# Nanobody substitutions against a DUF3024 domain-containing protein

The target was a DUF3024 domain-containing protein from Ferrovum myxofaciens.

Target sequence: MERYPHPNEVDFKRIQKKLSERCRYRYVSPEVHSIPGGYEVRSPCCSRNIDKTGGTIDIARIEFNRESGTWQLYRKDHSHGTWCLESEFETLPLLLTVLNQDKHRKFWP

Starting nanobody, numbered sequentially along the chain: DVQLQESGGGLVQAGGSLRLSCAASGSIDSIKLFGWWRQAPGKEREFVARILNRKFTRLADSVKGRFTISIDSAENTLALQMNRLKPEDTAVYYCFARTSRDYWGQGTQVTVSS

In silico complex, binder last:
């Protein structure tokens, strides 16, 4: 079976669309950026504890691991400036559902 | 930390069966992905099977229909049932667990004679 490379346009647009559905509480749209092996999600930041000048903050990193066939969701540890693997999913839609819900407030400010 | 201990390897004739086990201990509640990789002499390590979030299984195409992966939640033991073994299945089989870090077992030798 042919490899499914990342980043790619289809999944980029899928991520953008799904994350835009989260914005009903606020008029602030998250930014999606392609990176080697995946995608990064950033949001405008109003918290002076994270960005005192007001800009974008790192929210999540989404990668596909071809060895295990899993979608990996990373959260940003702002205290250490590192990405931490939070969870893995069989499918991208399931990952995006969990990211949008953010039940434990691990991603969105 | 997670500790992994494989067992069940050995020598078997082609067409035979073996069952590998991997007992996990330590911070086992944090395991997100639990699986088996293998490495034949002179080759790169290759994926065999995994269970994601104790629920979603995946097997490599080369072993589908012959191998079955399962987990015993009470004992946190990962099992690989290998049926209709072929000489091509000869390798060291490694148990693997992923939390925030990757953990590998020491490996168990499986040898399939023709």
């Amino acid at each position: 079976m042919e490899r499914y490379p990342h980043p790619n346009e289809v999944d980029f647009k899928r991520i953008q669309k799904k994350l835009s559905e989260r914005c009903r509480y606020r008029y602030v749209s998250p930014e999606v950026h392609s990176i080697p092996g995946g995608y990064e999600v950033r949001s405008p930041c109003c918290s002076r504890n994270i960005d005192k000048t007001g800009g974008t903050i790192d929210i999540a990193r989404i990668e596909f691991n071809r060895e295990s066939g899993t979608w990996q969701l990373y959260r940003k540890d702002h205290s250490h400036g590192t990405w931490c693997l939070e969870s893995e999913f069989e499918t991208l839609p399931l990952l995006l559902t969990v990211l949008n819900q953010d039940k434990h407030r691990k991603f969105w400010p | 930390d997670v500790q992994l201990q494989e067992s069940g390897g050995g020598l078997v004739q082609a067409g035979g069966s073996l069952r590998l086990s991997c007992a996990a201990s330590g911070s086992i509640d944090s395991i997100k992905l639990f699986g088996w990789w293998r490495q034949a002499p002179g080759k790169e390590r290759e994926f065999v099977a995994r269970i994601l979030n104790r629920k979603f299984t995946r097997l490599a195409d080369s072993v589908k229909g012959r191998f079955t992966i399962s987990i015993d939640s009470a004992e946190n033991t990962l099992a690989l049932q290998m049926n209709r073994l072929k000489p091509e299945d000869t390798a060291v089989y490694y148990c693997f667990a992923r939390t925030s870090r990757d953990y590998w077992g020491q490996g168990t030798q499986v040898t399939v004679s023709s």

All structures and binding outcomes described here were computed, not measured.

## 1. Phe56→Asp

Phe56→Asp, in the binder's CDR2, was expected to reduce affinity sharply relative to the starting design. The phenylalanine had packed against target Glu90, and the variant could not be placed reliably on the target. Aspartate removed a broad nonpolar surface and probably brought negative charge near an acidic side chain.

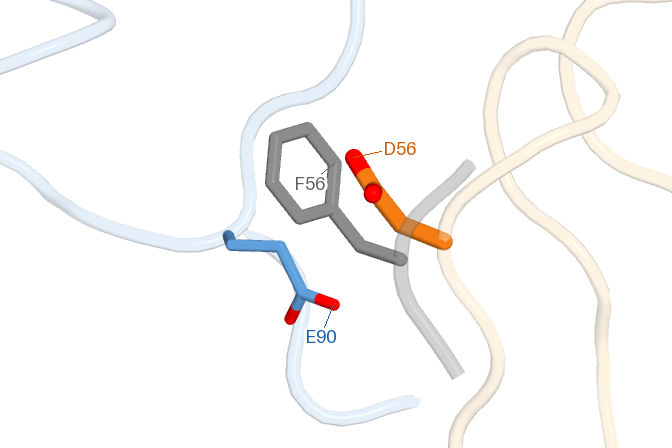
Phe56→Asp is shown beside target Glu90, with the old side chain in gray, the new one in orange and target residues in blue. Only one of the repeated predictions is pictured each time, with dashes for its possible hydrogen bonds; the text counts only contacts that most of the models share.

## 2. Arg50→Gly

With Arg50→Gly, also in CDR2, the nanobody ranked far worse than the starting design. The arginine had hydrogen-bonded to the backbone of target Ser68 and Gly69 and formed a salt bridge with Glu90, linking two stretches of the target. Glycine has no side chain to do either job, which probably explains why no dependable binding mode emerged.

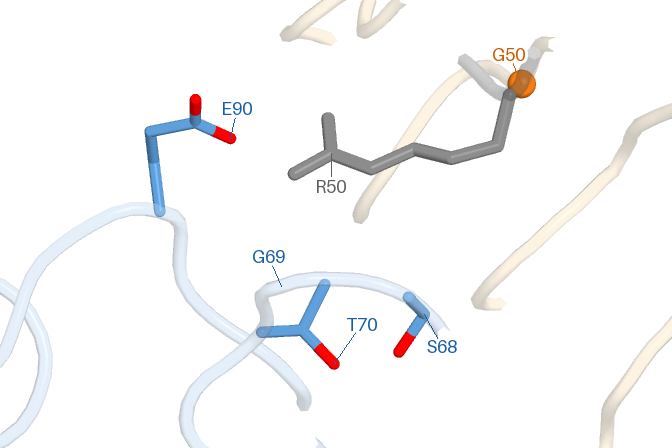
Arg50→Gly is overlaid on the earlier pose near target Ser68, Gly69, Thr70 and Glu90.

## 3. Lys32→Tyr, Leu33→Ile and Phe56→Val

Combining Lys32→Tyr and Leu33→Ile in CDR1 with Phe56→Val was expected to reduce affinity greatly. The model of the complex became unreliable. Binder Lys32 had only grazed target Glu86, Ser87 and Glu88, while Leu33 had brushed Ser68, Thr70 and Glu88. Losing the ring that lay against target Glu90 was a plausible cause, but its effect could not be separated from the CDR1 changes.

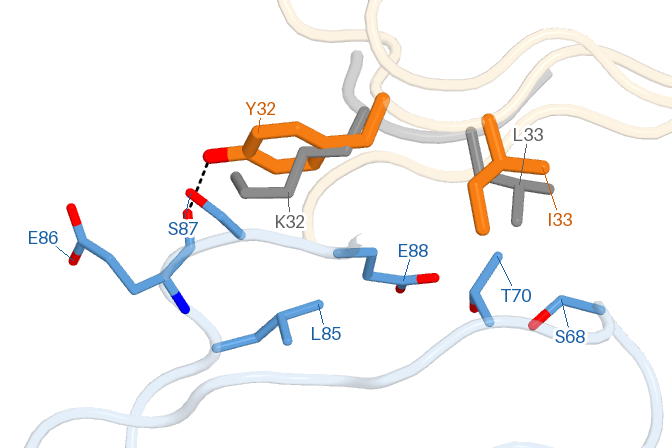
Lys32→Tyr and Leu33→Ile appear with target Ser68, Thr70 and Leu85 through Glu88.

## 4. Arg50→Asn, Leu52→Val and Phe56→Glu

The CDR2 substitutions Arg50→Asn, Leu52→Val and Phe56→Glu together ranked far worse than the starting design. No convincing pose was found. Binder Leu52 had rested on target Thr70, Glu88, Phe89 and Glu90, and the shorter valine may have underfilled that space. Target Glu90 also lost its arginine partner and had a neighboring ring replaced by an acid, so several causes were possible.

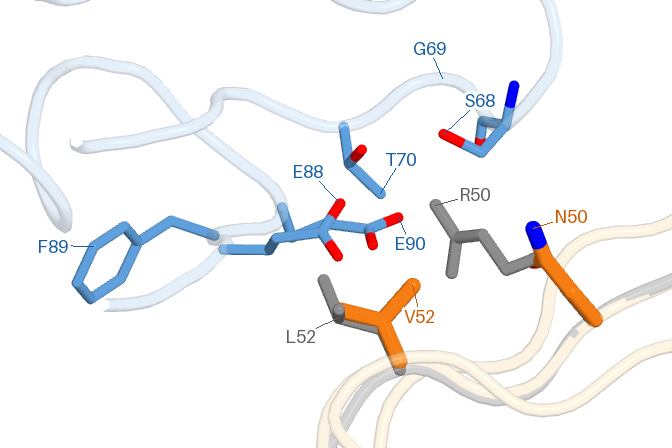
Leu52→Val and Arg50→Asn are superimposed on the earlier pose by target Ser68 through Thr70 and Glu88 through Glu90.

## 5. Leu52→Val, Arg58→Gln and Arg98→Tyr

Leu52→Val, Arg58→Gln and Arg98→Tyr produced a large drop in predicted affinity. In CDR2, Arg58 had packed on target Gly69; in CDR3, Arg98 had packed on Leu85 and formed a salt bridge with Glu88. The variant, whose placement was uncertain, gave up positive charge facing an acidic surface and shortened binder residue 52. No one change could be singled out.

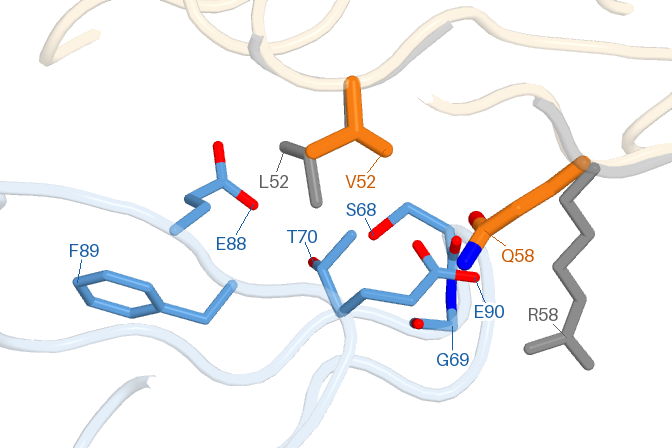
Leu52→Val and Arg58→Gln are laid onto the earlier pose near target Gly69, Thr70 and Glu88 through Glu90.

## 6. Lys32→Asp, Arg50→Pro and Leu52→Ile

A variant carrying Lys32→Asp, Arg50→Pro and Leu52→Ile ranked far below the starting design. It lacked a credible pose. Proline could not reproduce the arginine's bonds to target Ser68, Gly69 and Glu90, and may have distorted the binder's backbone. The aspartate risked repulsion from target Glu86 and Glu88. These liabilities obscured any effect of the isoleucine.

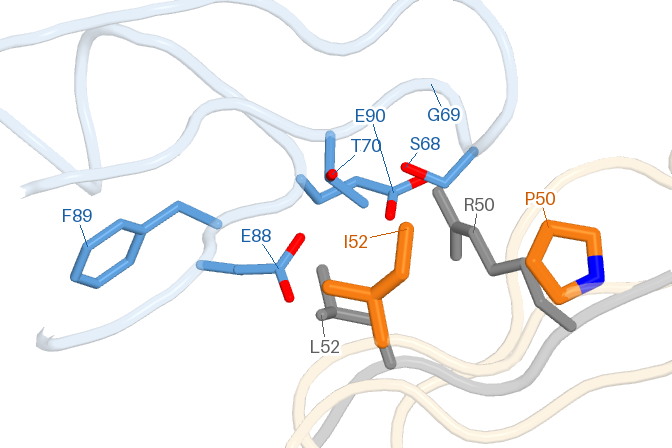
Leu52→Ile and Arg50→Pro are overlaid on the earlier pose beside target Ser68 through Thr70 and Glu88 through Glu90.

## 7. Leu33→Phe, Arg50→Pro and Arg58→Ile

Leu33→Phe, Arg50→Pro and Arg58→Ile were jointly expected to reduce affinity by a wide margin. The binding mode was unresolved. The loss of binder Arg50 may have sufficed, as in trial 2, although the added bulk at position 33 and the uncharged replacement near target Gly69 could have contributed. The starting sequence remained the best design so far.

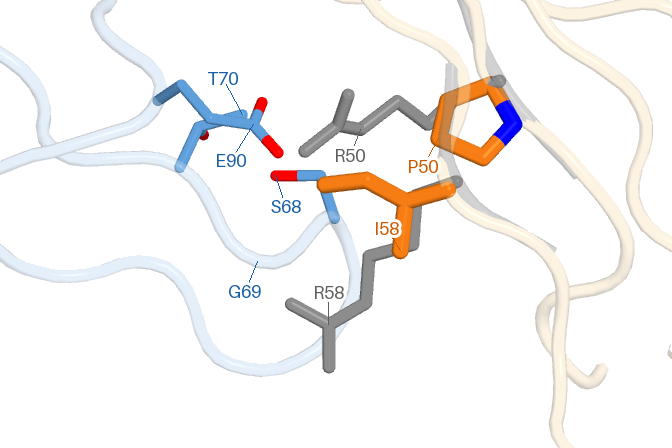
Arg58→Ile and Arg50→Pro are placed on the earlier pose with target Ser68, Gly69, Thr70 and Glu90.

## 8. Leu52→Ile

On its own, Leu52→Ile was expected to enhance affinity, and it was carried forward. Isoleucine kept the packing against target Thr70, Glu88 and Phe89 but not Glu90. The new contacts arose in CDR1: binder Lys32 packed on target Leu85 and hydrogen-bonded to the Glu86 backbone, while Leu33 packed on Glu88. A side chain of equal size but different branching may have let CDR1 settle closer to this target strand.

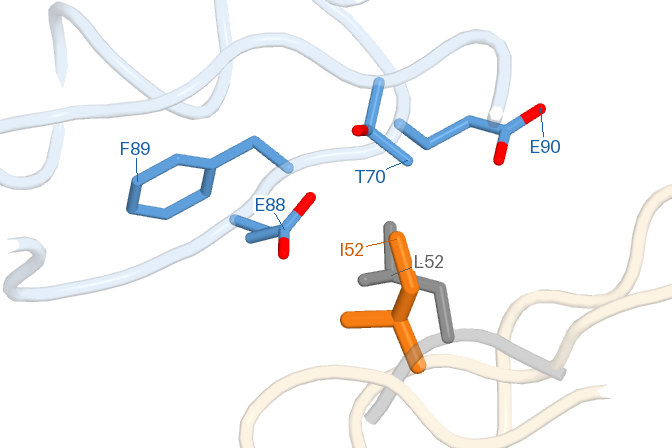
Leu52→Ile is shown against target Thr70, Glu88, Phe89 and Glu90.

## 9. Lys32→Trp

Introducing Lys32→Trp gave a design that ranked far worse than the Ile52 variant, the best design so far. The lysine had lain along target Leu85 and Glu86 and bonded to the latter's backbone; with tryptophan, no trustworthy complex was obtained. A bulky, rigid ring system probably fitted poorly where a slender, flexible chain had been.

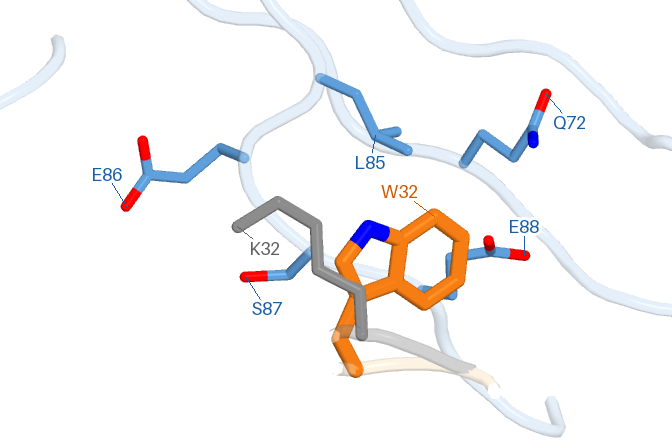
Lys32→Trp is superimposed on the earlier pose near target Gln72 and Leu85 through Glu88.

## 10. Arg98→Met

Arg98→Met was expected to reduce affinity substantially. The variant had no well-defined pose. Methionine might have imitated the arginine's packing on target Leu85, but it could not form the salt bridge with Glu88 or offer a strong hydrogen bond in its place. This suggested that the site needed a polar group.

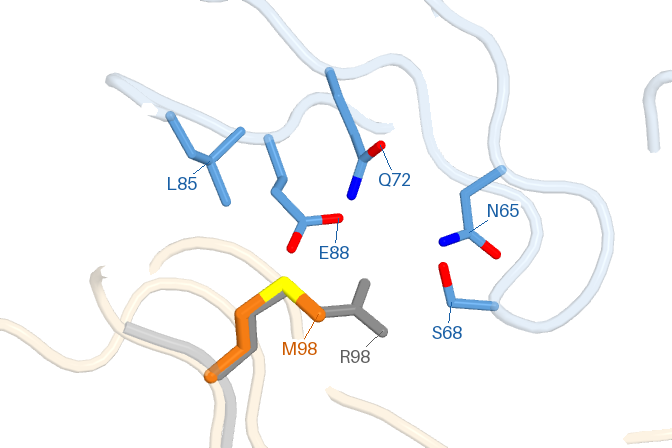
Arg98→Met is laid onto the earlier pose among target Asn65, Ser68, Gln72, Leu85 and Glu88.

## 11. Ile52→His

After Ile52→His, the nanobody ranked far below the best design so far. Isoleucine had packed on target Thr70, Glu88 and Phe89, whereas the histidine variant could not be positioned with confidence. A flat, polar ring was probably a poor match for a space that suited an aliphatic side chain.

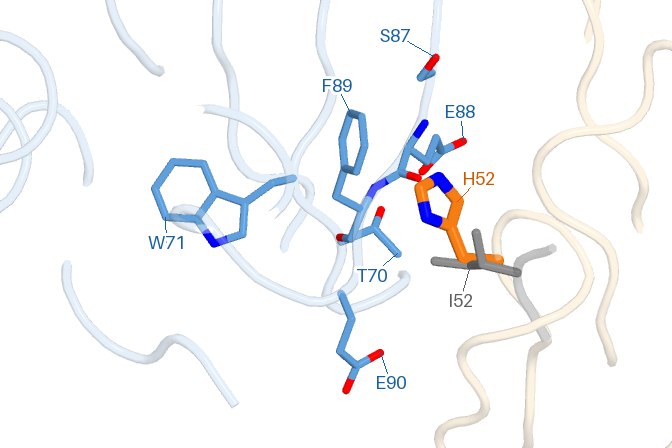
Ile52→His is overlaid on the earlier pose by target Thr70, Trp71 and Ser87 through Glu90.

## 12. Asp29→Ser, Arg58→Lys and Asp102→Asn

Together, Asp29→Ser, Arg58→Lys and Asp102→Asn were expected to enhance affinity, and all three were retained. Binder Arg58 had by then formed a salt bridge with target Glu90; the lysine packed on Gly69 instead. Binder Arg98 gained a hydrogen bond to target Ser68, while framework Trp37 lost its packing there.

Positions 29 (CDR1) and 102 (CDR3) made no stable target contact before or after, and the mixed contact changes did not clearly explain the gain. Removing two negative charges may have eased the approach to the acidic site, but no substitution was tested alone.

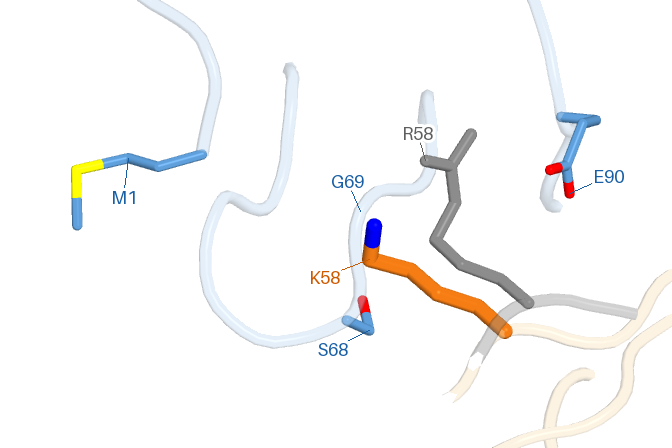
Arg58→Lys appears with target Met1, Ser68, Gly69 and Glu90.

## 13. Lys58→Gln

Lys58→Gln ranked far worse than the trial 12 variant, now the best design so far. The lysine had only packed on target Gly69, yet the replacement left no reliable pose. Because glutamine is also polar and flexible, the loss of positive charge near target Glu90 was a plausible explanation.

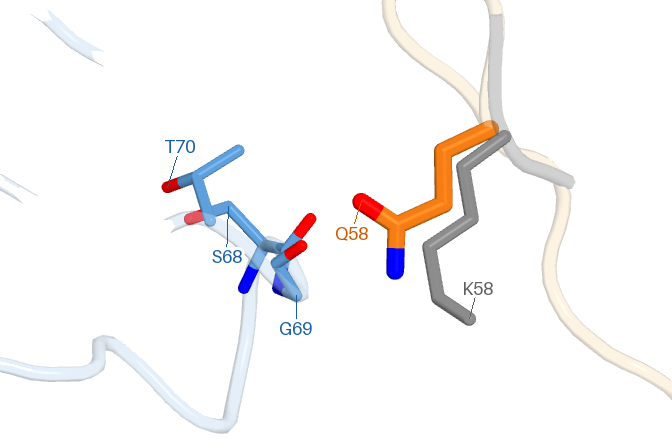
Lys58→Gln is placed on the earlier pose beside target Ser68, Gly69 and Thr70.

## 14. Arg50→Lys, Lys58→Leu and Thr99→Val

For Arg50→Lys, Lys58→Leu and Thr99→Val combined, predicted affinity fell steeply. The modelled complex was again doubtful. Binder Arg50 had packed on target Thr70 while bonding to Ser68, Gly69 and Glu90, a network that lysine's single amino group might not sustain. However, position 58 also lost its charge, and CDR3 Thr99, which had lightly touched target Leu85, lost its hydroxyl, so the cause remained open.

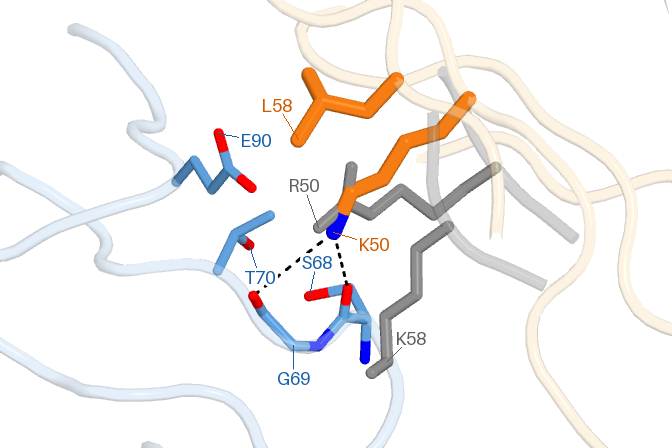
Arg50→Lys and Lys58→Leu are shown with target Ser68, Gly69, Thr70 and Glu90.

## 15. Arg98→Ser

Arg98→Ser was expected to leave affinity about unchanged and was not kept. The arginine had hydrogen-bonded to target Ser68, packed on Leu85 and paired with Glu88. In a shifted pose, serine hydrogen-bonded to target Asn65, Gln72 and Glu88.

Binder Leu33 and Trp37 gained packing on target Thr70 and Ser68, respectively, and Lys58 formed a salt bridge with Glu90. In exchange, binder Lys32 and Arg50 lost their hydrogen bonds to the target backbone. Set against methionine in trial 10, this suggested that hydrogen bonding could stand in for charge at position 98.

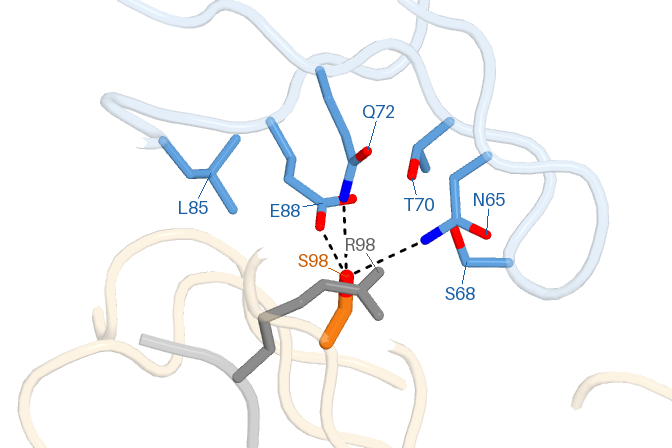
Arg98→Ser is shown among target Asn65, Ser68, Thr70, Gln72, Leu85 and Glu88.

## 16. Lys32→Met, Ile52→Leu and Arg101→Asn

Lys32→Met, Ile52→Leu and Arg101→Asn together ranked better than the best design so far and were adopted. Methionine gave up the lysine's hydrogen bond to the target Glu86 backbone but packed along Leu85, Glu86 and Ser87, as might suit an unbranched chain. The restored leucine touched target Thr70, Glu88, Phe89 and Glu90, as isoleucine had in the parent design.

Binder Asn53 regained a hydrogen bond to the target Glu88 backbone, while Arg50 lost its packing on Thr70. Position 101, in CDR3, had no persistent target contact in either form. The gain could not be assigned to any one substitution.

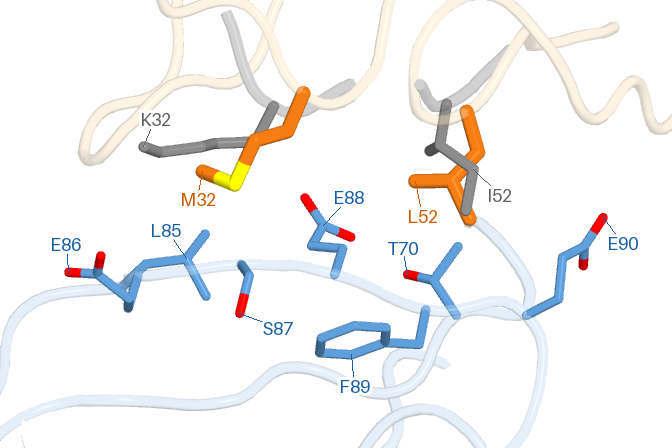
Ile52→Leu and Lys32→Met appear with target Thr70 and Leu85 through Glu90.

## Final design and target preferences

The trial 16 design was the best overall and ranked far better than the start, although its predicted interface was only moderately confident. It carried Asp29→Ser, Lys32→Met, Arg58→Lys, Arg101→Asn and Asp102→Asn.

Final sequence: DVQLQESGGGLVQAGGSLRLSCAASGSISSIMLFGWWRQAPGKEREFVARILNRKFTKLADSVKGRFTISIDSAENTLALQMNRLKPEDTAVYYCFARTSNNYWGQGTQVTVSS

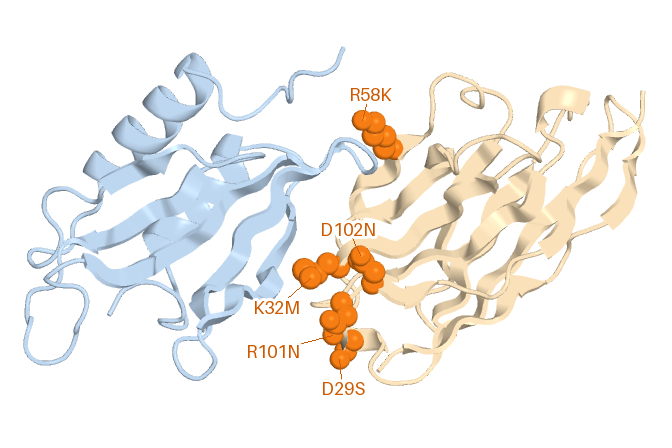
The final complex is shown with the target in pale blue, the binder in pale orange and side chains that differ from the start as orange spheres.

The predictions favored a binder spanning the target's Glu67 to Thr70 segment and its acidic Leu85 to Glu90 stretch. In CDR2, they favored Arg50 for bonding to the Ser68 and Gly69 backbone and to Glu90, leucine or isoleucine at 52 against Thr70 and Phe89, Phe56 against Glu90, and a positive residue at 58. Binder position 32 suited a slender methionine or lysine, and position 98 a hydrogen-bond donor able to reach target Glu88, either arginine or, in a shifted pose, serine. Binder Asn53 and Leu33 also engaged target Glu88, and framework Trp37 and Phe47 packed on Glu67, although none of these was varied alone.

Single substitutions argued against glycine at binder position 50, an acid at 56, a polar ring at 52, a bulky ring at 32, loss of charge at 58 and a nonpolar chain at 98. Fewer acidic residues at the binder's periphery may also be favored, but that evidence came only from a combined trial.